Scientist: The target is a transposase from Gammaproteobacteria: MQERKTYTREFKQRAASMVLDDNCSVLDVCASMQVGPTALRRWVDQVRKERQKGQPVPGTKAISEEQRELQQLRAKIKRLETEAEILKKATALLMSDPDRFS

The starting binder is an antibody Fv: VH: EVQLVQSGAEVKKPGASVKVSCKASGYTLDDYSIHWVRQAPGQGLEWIGYINTYLDITTYRRKFQGRVTMTADTSTSTVYMELSSLRSEDTAVYYCARKIAGLSLGAFGYWGQGTLVTVSS VL: DVQVTQSPSSLSASVGDRVTITCRSSQSILNSLGIYMLSWYLHKPGKAPQLLIYEASKRASGVPDRFSGSGSGTDFTLTISSLQPEDFATYYCQQSYRKTTTFGQGTKVEIK

A model of the two together, with the target as the first chain:
Amino acid sequence: MQERKTYTREFKQRAASMVLDDNCSVLDVCASMQVGPTALRRWVDQVRKERQKGQPVPGTKAISEEQRELQQLRAKIKRLETEAEILKKATALLMSDPDRFS
Amino acid sequence: EVQLVQSGAEVKKPGASVKVSCKASGYTLDDYSIHWVRQAPGQGLEWIGYINTYLDITTYRRKFQGRVTMTADTSTSTVYMELSSLRSEDTAVYYCARKIAGLSLGAFGYWGQGTLVTVSS
Amino acid sequence: DVQVTQSPSSLSASVGDRVTITCRSSQSILNSLGIYMLSWYLHKPGKAPQLLIYEASKRASGVPDRFSGSGSGTDFTLTISSLQPEDFATYYCQQSYRKTTTFGQGTKVEIK
Repeated sequence: MQERKTYTREFKQRAASMVLDDNCSVLDVCASMQVGPTALRRWVDQVRKERQKGQPVPGTKAISEEQRELQQLRAKIKRLETEAEILKKATALLMSDPDRFS
Repeated sequence: EVQLVQSGAEVKKPGASVKVSCKASGYTLDDYSIHWVRQAPGQGLEWIGYINTYLDITTYRRKFQGRVTMTADTSTSTVYMELSSLRSEDTAVYYCARKIAGLSLGAFGYWGQGTLVTVSS
Repeated sequence: DVQVTQSPSSLSASVGDRVTITCRSSQSILNSLGIYMLSWYLHKPGKAPQLLIYEASKRASGVPDRFSGSGSGTDFTLTISSLQPEDFATYYCQQSYRKTTTFGQGTKVEIK
């Protein structure tokens, strides 16, 4: 008997975002992340539906240069925030155990 | 074997439209986007946009927004690129292209043979 | 959009020469998987472009060993270790970060 794989919400969102935001093919993401194509297509559909709830009337298929730049800047900000949080936690650990460096 | 076969050369007058076809074989059209790239005489390669038939999404370079339309007929595995309001500057060889397998998001390993579109008075 | 700039615009070389072409992107093209989204193409008049290198350094299927790619950050290099008669062509770098793509202006490699 094979154990069922479970996936975090973050993992599902990451895999679906590669298809939706980065124009990756479903087959390539499945091969790279070792997930089934049926599951990934379902996650893609779920993320698309979630994004549509926060959107106005549909009718635009292309992303403007300004929208692309905003997406890139937001991704960079998120990476920097994650790095800052990691550094903050690492600094707090170092300060809470000064004997570790003697 | 993946192949992309394009329609033949076109001669158009300024202000007209042209519709170039690209028939894909050796894979399922929904599995990969088809990109369009052109090269005007004496110029470099210029990306126009892509169509993703799985997501029903098109993305166009801003310079072409409003003049280009990409469509597909999945029953014949054929994509189309239509460019309207043609100008002499649109004289170019137009290519369709598909990326290689893997997460290389625009490494075009498969190209059509090219379609010469000439715009002249 | 991310811009890529090639150098030089043209060069003259002889068969057997080592040729180096550079490509600089206006920003990082490293994706969330740690992959540089940079490709190199060979283009001859009357033929479709041919993919040589993808992911900055990976050789495409059927491409001879004399072609190699390297680089990181925003600076990338295509090297032809020993130029052959069939290598006289125009070479393009291409970024494919996210949903859009941009080609460099091209480097024409001519016979000396």

Where do they meet?

Colleague: Mainly at the target's Asn23–Cys24–Ser25 loop and the helices flanking it, with Arg41, Val44 and Arg48 alongside. Binder residues carry H: or L: for the heavy or light chain, target residues have no prefix, and numbering is sequential along each chain. All structures and effects of swaps are computed predictions, not measurements.

Scientist: What does L:Leu33→Phe do in the first round?

Colleague: This CDR-L1 leucine only grazes Arg14 and Met18. The swap is predicted to be neutral, so the starting design remains the incumbent. Phenylalanine rests against Met18, but that closer contact apparently adds little.

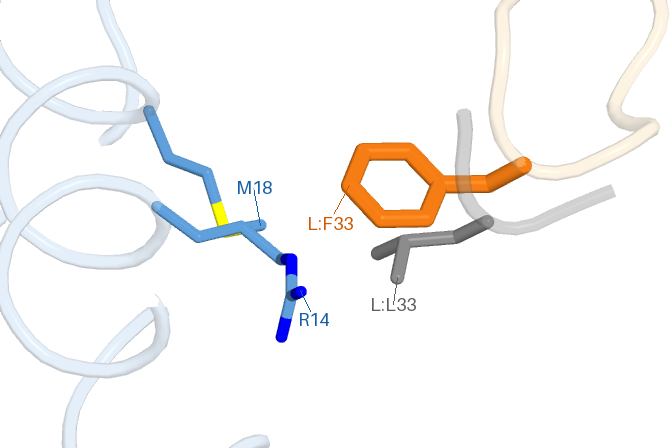
L:Leu33→Phe near Arg14 and Met18, with the old side chain gray, the new one orange and target residues blue. Only one of the repeated predictions is pictured each time, with dashes for its possible hydrogen bonds; some don't hold up in repeat predictions, and the text doesn't count them.

Scientist: And H:Lys99→Asn + H:Leu105→Lys, in CDR-H3?

Colleague: H:Lys99 forms a salt bridge with Asp28, while H:Leu105 lies against Asp22 and Cys24. Together the swaps are expected to hurt. The variant cannot be placed reliably on the target, so contacts cannot say which is responsible.

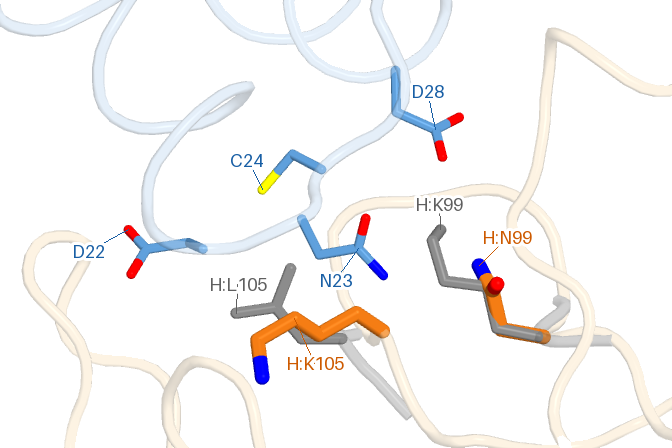
H:Lys99→Asn + H:Leu105→Lys laid onto the earlier pose, beside Asp22, Asn23, Cys24 and Asp28.

Scientist: What about H:Tyr32→Arg + H:Leu103→Thr?

Colleague: The CDR-H1 tyrosine touches Ser25 and hydrogen-bonds to Asp28; the CDR-H3 leucine nestles among Met18, Cys24, Asp28, Val29 and Ser32. This pair is predicted to bind worse. No dependable pose emerges, though losing either the ring or the greasy leucine could plausibly cost packing.

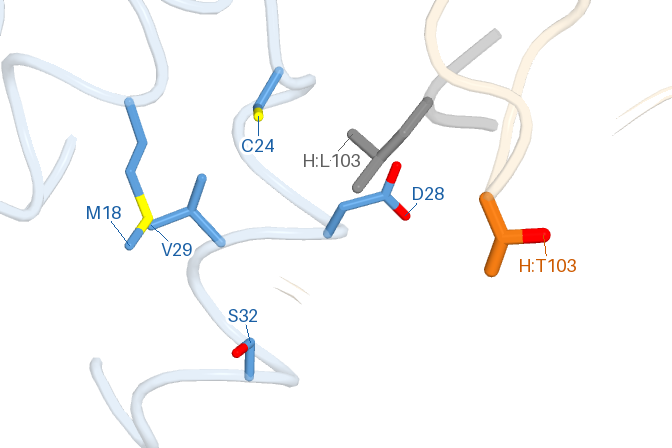
H:Leu103→Thr among Met18, Cys24, Asp28, Val29 and Ser32.

Scientist: How does H:Leu105→Ala fare?

Colleague: It trims the leucine lying against Asp22 and Cys24. That is a predicted gain, and it becomes the incumbent. Alanine makes no lasting target contact, and the H:Lys99 salt bridge to Asp28 disappears, so the contacts don't explain the benefit. Perhaps leucine crowds this spot.

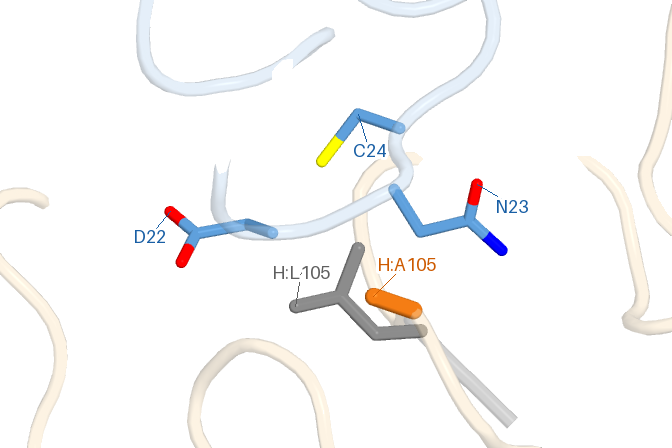
H:Leu105→Ala beside Asp22, Asn23 and Cys24.

Scientist: On that background, H:Tyr32→Phe + L:Leu33→Thr?

Colleague: The tyrosine contacts Ser25 and hydrogen-bonds to Asp28, while the leucine skims Met18. The combination is predicted to be deleterious. Threonine still skims Met18, but phenylalanine only brushes its partners, and a new hydrogen bond from L:Lys99 to the Leu20 backbone doesn't compensate. The missing tyrosine hydroxyl is a likely cause, though this round doesn't isolate it.

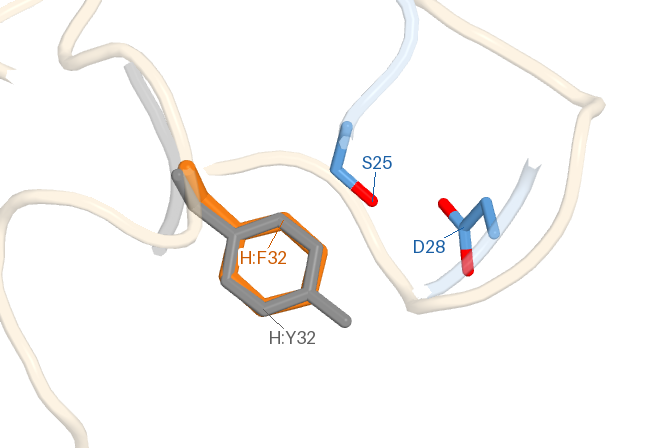
H:Tyr32→Phe near Ser25 and Asp28, with the old binder laid onto the new pose.

Scientist: What happens with H:Asp31→Glu?

Colleague: This CDR-H1 aspartate leans on Leu27. Predicted binding hardly changes, and the incumbent stays. Glutamate keeps that contact, which may be why. The pose shifts, letting H:Lys99 pair with Asp28 and L:Lys99 bond to the Leu20 backbone, without evident benefit.

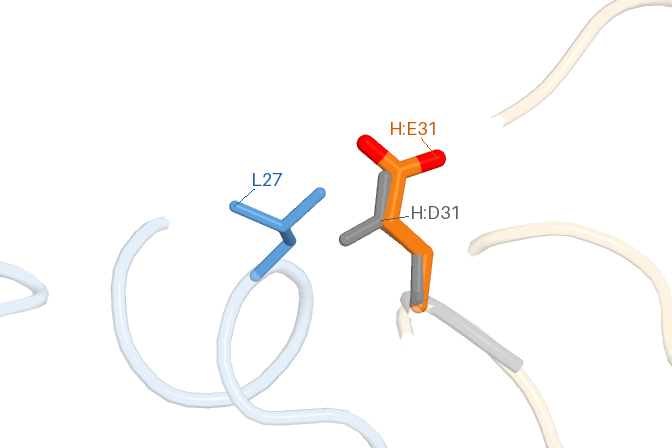
H:Asp31→Glu beside Leu27, with the old binder laid onto the new pose.

Scientist: And H:Leu55→Met, in CDR-H2?

Colleague: Leucine sits against Val19, Leu20 and Arg48, with a backbone hydrogen bond to Arg48. Methionine is expected to hurt. In a shifted pose it keeps the Leu20 and Arg48 interactions but trades Val19 for Val44. A branched side chain may fit this patch better than a long, flexible one.

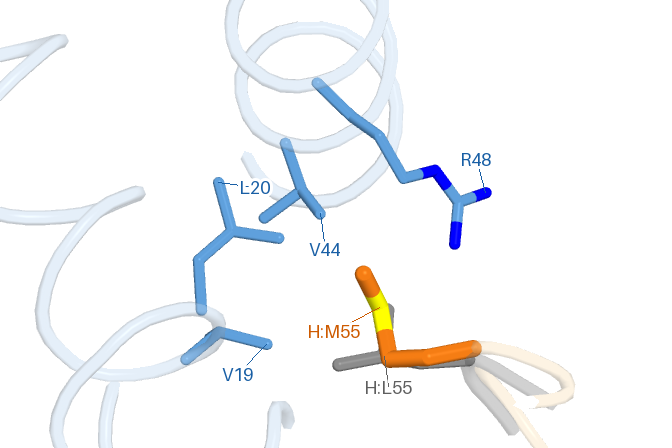
H:Leu55→Met among Val19, Leu20, Val44 and Arg48.

Scientist: What does H:Leu103→Lys do?

Colleague: It replaces the leucine enclosed by Met18, Cys24, Asp28, Val29 and Ser32. The result is a predicted loss. Lysine makes only glancing contact with Cys24, Asp28 and Ser32, and H:Leu55 comes off Val19. Despite the nearby aspartate, this largely nonpolar pocket probably disfavors a charge.

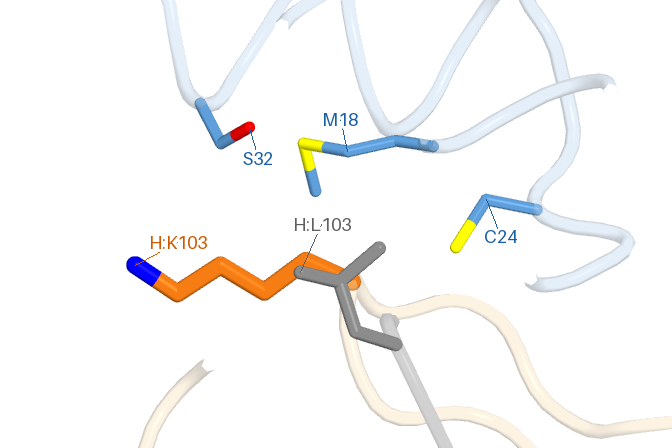
H:Leu103→Lys near Met18, Cys24 and Ser32, with the old binder laid onto the new pose.

Scientist: How about H:Ala101→Phe, in the same loop?

Colleague: Alanine just reaches Asp28. With phenylalanine, the Fv is predicted to bind worse. The ring merely grazes Asp28 and Ala31, and although L:Lys99 gains its bond to the Leu20 backbone, H:Tyr32 loses its packing against Asp28. The added bulk may disturb that neighbor.

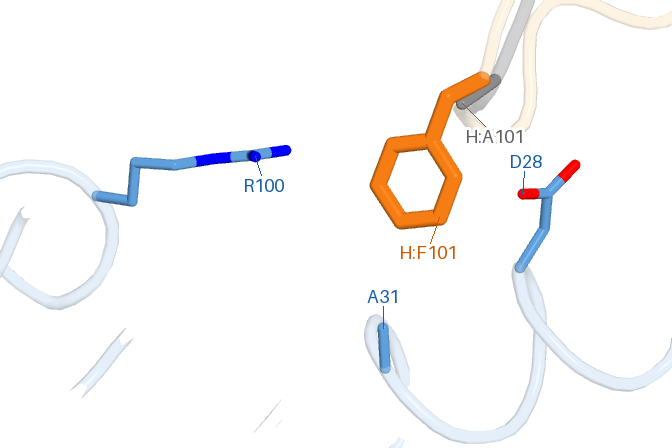
H:Ala101→Phe with target Asp28, Ala31 and Arg100, the old binder laid onto the new pose.

Scientist: And H:Leu55→Asn?

Colleague: That changes the leucine covering Val19, Leu20 and Arg48. The predicted loss is large, and no trustworthy pose remains. Asparagine is similar in size but polar; taken with methionine, it suggests that both leucine's shape and its hydrophobicity matter.

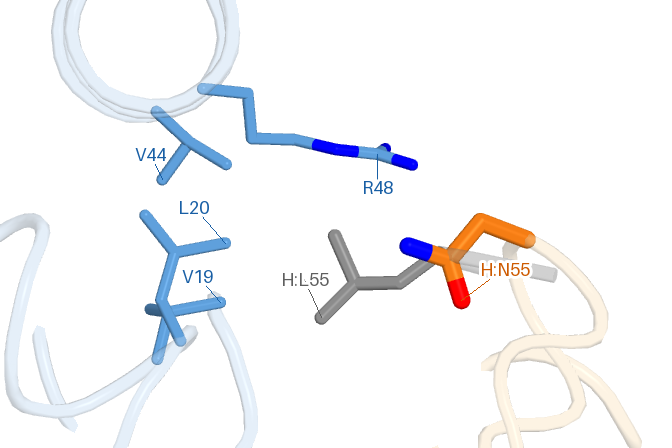
H:Leu55→Asn laid onto the earlier pose, among Val19, Leu20, Val44 and Arg48.

Scientist: What comes of H:Leu103→Val + L:Ser32→Tyr?

Colleague: The leucine fills the pocket around Met18 and Cys24, while the CDR-L1 serine has no stable partner on the target. The pair is predicted to be beneficial, and both join the incumbent. Valine keeps leucine's contacts, tyrosine settles against Met18, and the shifted pose restores a starting salt bridge between L:Arg98 and Asp22. A compact hydrophobe and extra cover for Met18 could each contribute, but their effects aren't separated.

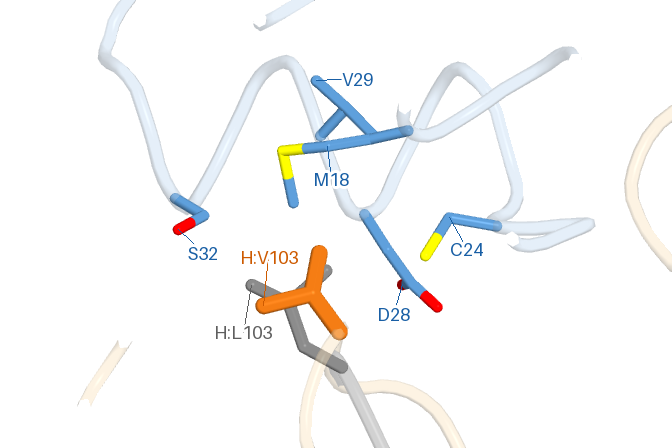
H:Leu103→Val among Met18, Cys24, Asp28, Val29 and Ser32, with the old binder laid onto the new pose.

Scientist: From there, H:Val103→Pro + L:Tyr32→Thr?

Colleague: Valine occupies that pocket, and both residues press on Met18. These swaps are expected to hurt badly. Proline only skims Asp28 and Ser32, threonine scarcely reaches Met18, and as the pose moves, H:Asp31 loses a backbone hydrogen bond to Ser25. Uncovering Met18 probably matters, and proline may also distort the loop.

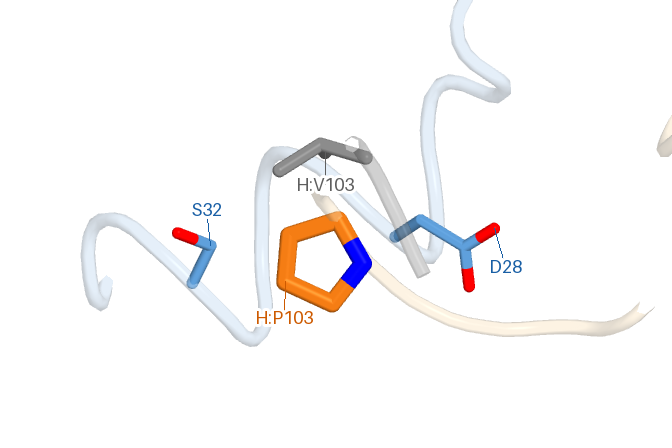
H:Val103→Pro near Asp28 and Ser32, with the old binder laid onto the new pose.

Scientist: What about H:Ser33→Gly + H:Tyr50→Phe?

Colleague: Both meet Asn23, the CDR-H1 serine through a hydrogen bond and the CDR-H2 tyrosine through packing. The variant is predicted to bind far worse. Phenylalanine still rests on Asn23, but glycine loses touch. The pose shifts, and the hydrogen bonds from H:Asn52 to Asn23 and H:Asp31 to Ser25 also go. The polar network around the target loop seems to depend on at least one of the removed hydroxyls.

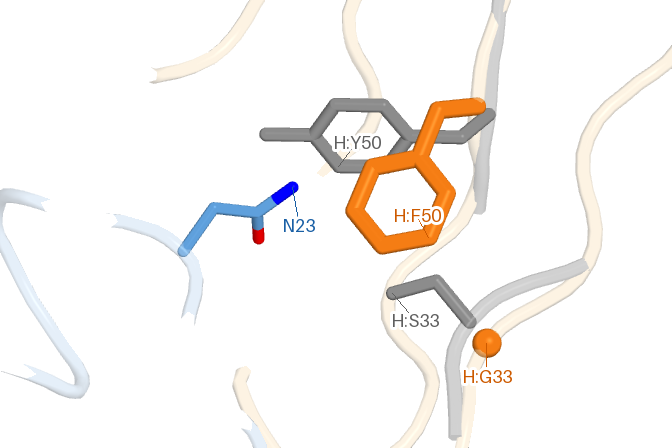
H:Ser33→Gly + H:Tyr50→Phe around Asn23, with the old binder laid onto the new pose.

Scientist: And L:Leu30→Ile?

Colleague: This CDR-L1 leucine has no consistent target contact. The swap is predicted to be neutral and isn't kept. Although the pose shifts, isoleucine doesn't engage the target either, which probably explains the indifference.

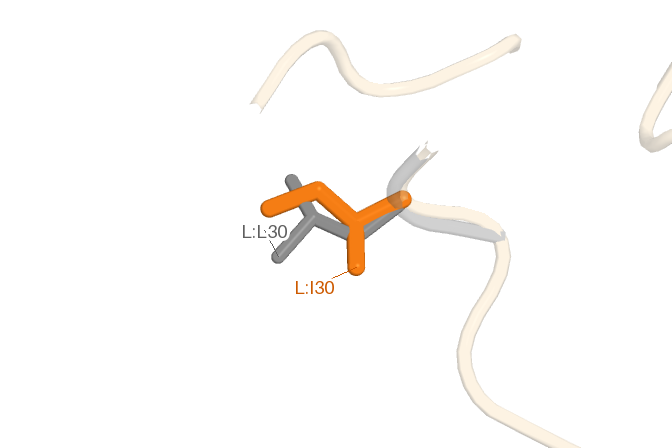
L:Leu30→Ile, with the old binder laid onto the new pose and no target residue close enough to draw.

Scientist: How does H:Ile57→Glu + H:Ala107→Gly fare?

Colleague: The CDR-H2 isoleucine brushes Arg48, and the CDR-H3 alanine makes no persistent target contact. The pair is expected to help, and both are kept. Glutamate lightly touches Leu20 and glycine stays unengaged, so contacts offer little explanation. Attraction toward Arg48 or a more flexible loop is conceivable, but no new salt bridge appears, and neither swap can be credited alone.

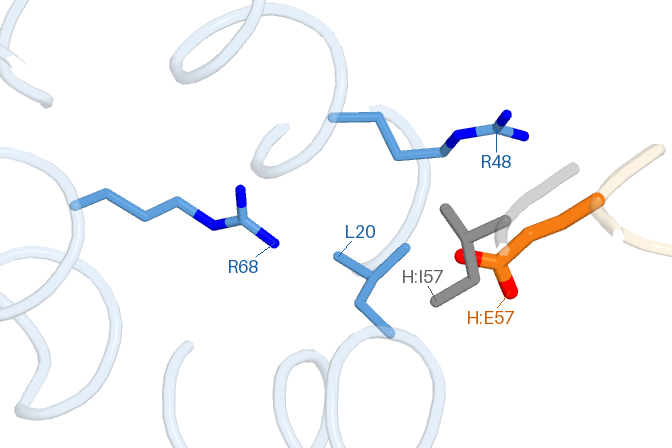
H:Ile57→Glu with target Leu20, Arg48 and Arg68.

Scientist: Which design comes out best overall?

Colleague: The one carrying H:Ile57→Glu + H:Leu103→Val + H:Leu105→Ala + H:Ala107→Gly + L:Ser32→Tyr. It is predicted to bind far better than the start, with moderate confidence in the modelled interface. Its sequence is: VH: EVQLVQSGAEVKKPGASVKVSCKASGYTLDDYSIHWVRQAPGQGLEWIGYINTYLDETTYRRKFQGRVTMTADTSTSTVYMELSSLRSEDTAVYYCARKIAGVSAGGFGYWGQGTLVTVSS VL: DVQVTQSPSSLSASVGDRVTITCRSSQSILNYLGIYMLSWYLHKPGKAPQLLIYEASKRASGVPDRFSGSGSGTDFTLTISSLQPEDFATYYCQQSYRKTTTFGQGTKVEIK

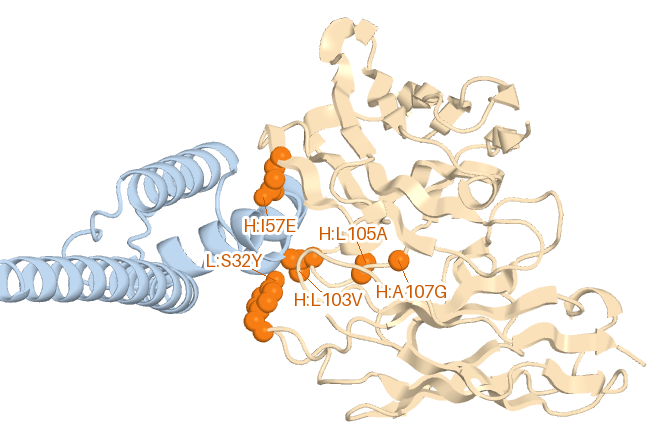
The whole final complex, with the target pale blue, the binder pale orange and side chains that differ from the start as orange spheres.

Scientist: So what does this target want from a binder?

Colleague: The predictions favor hydrogen bonds around its loop, with nonpolar packing on either side. H:Ser33, H:Asn52 and H:Tyr50 hold Asn23, while H:Tyr32 and the H:Gly102 backbone bond to Asp28. Leucine suits H:55, against Val19 and Leu20, and a branched hydrophobe suits H:103, with valine favored in combination with L:Tyr32 on Met18. Small alanine beats leucine at H:105, and H:Glu57 and H:Gly107 are favored as a pair. H:Tyr54, L:Arg98 and L:Lys99 also line the interface, though no round tests them.

The predictions argue against methionine or asparagine at H:55, lysine at H:103 and a bulky ring at H:101. On the weaker evidence of paired swaps, they also discourage threonine or proline at H:103 and stripping the hydroxyls near Asn23 and Asp28.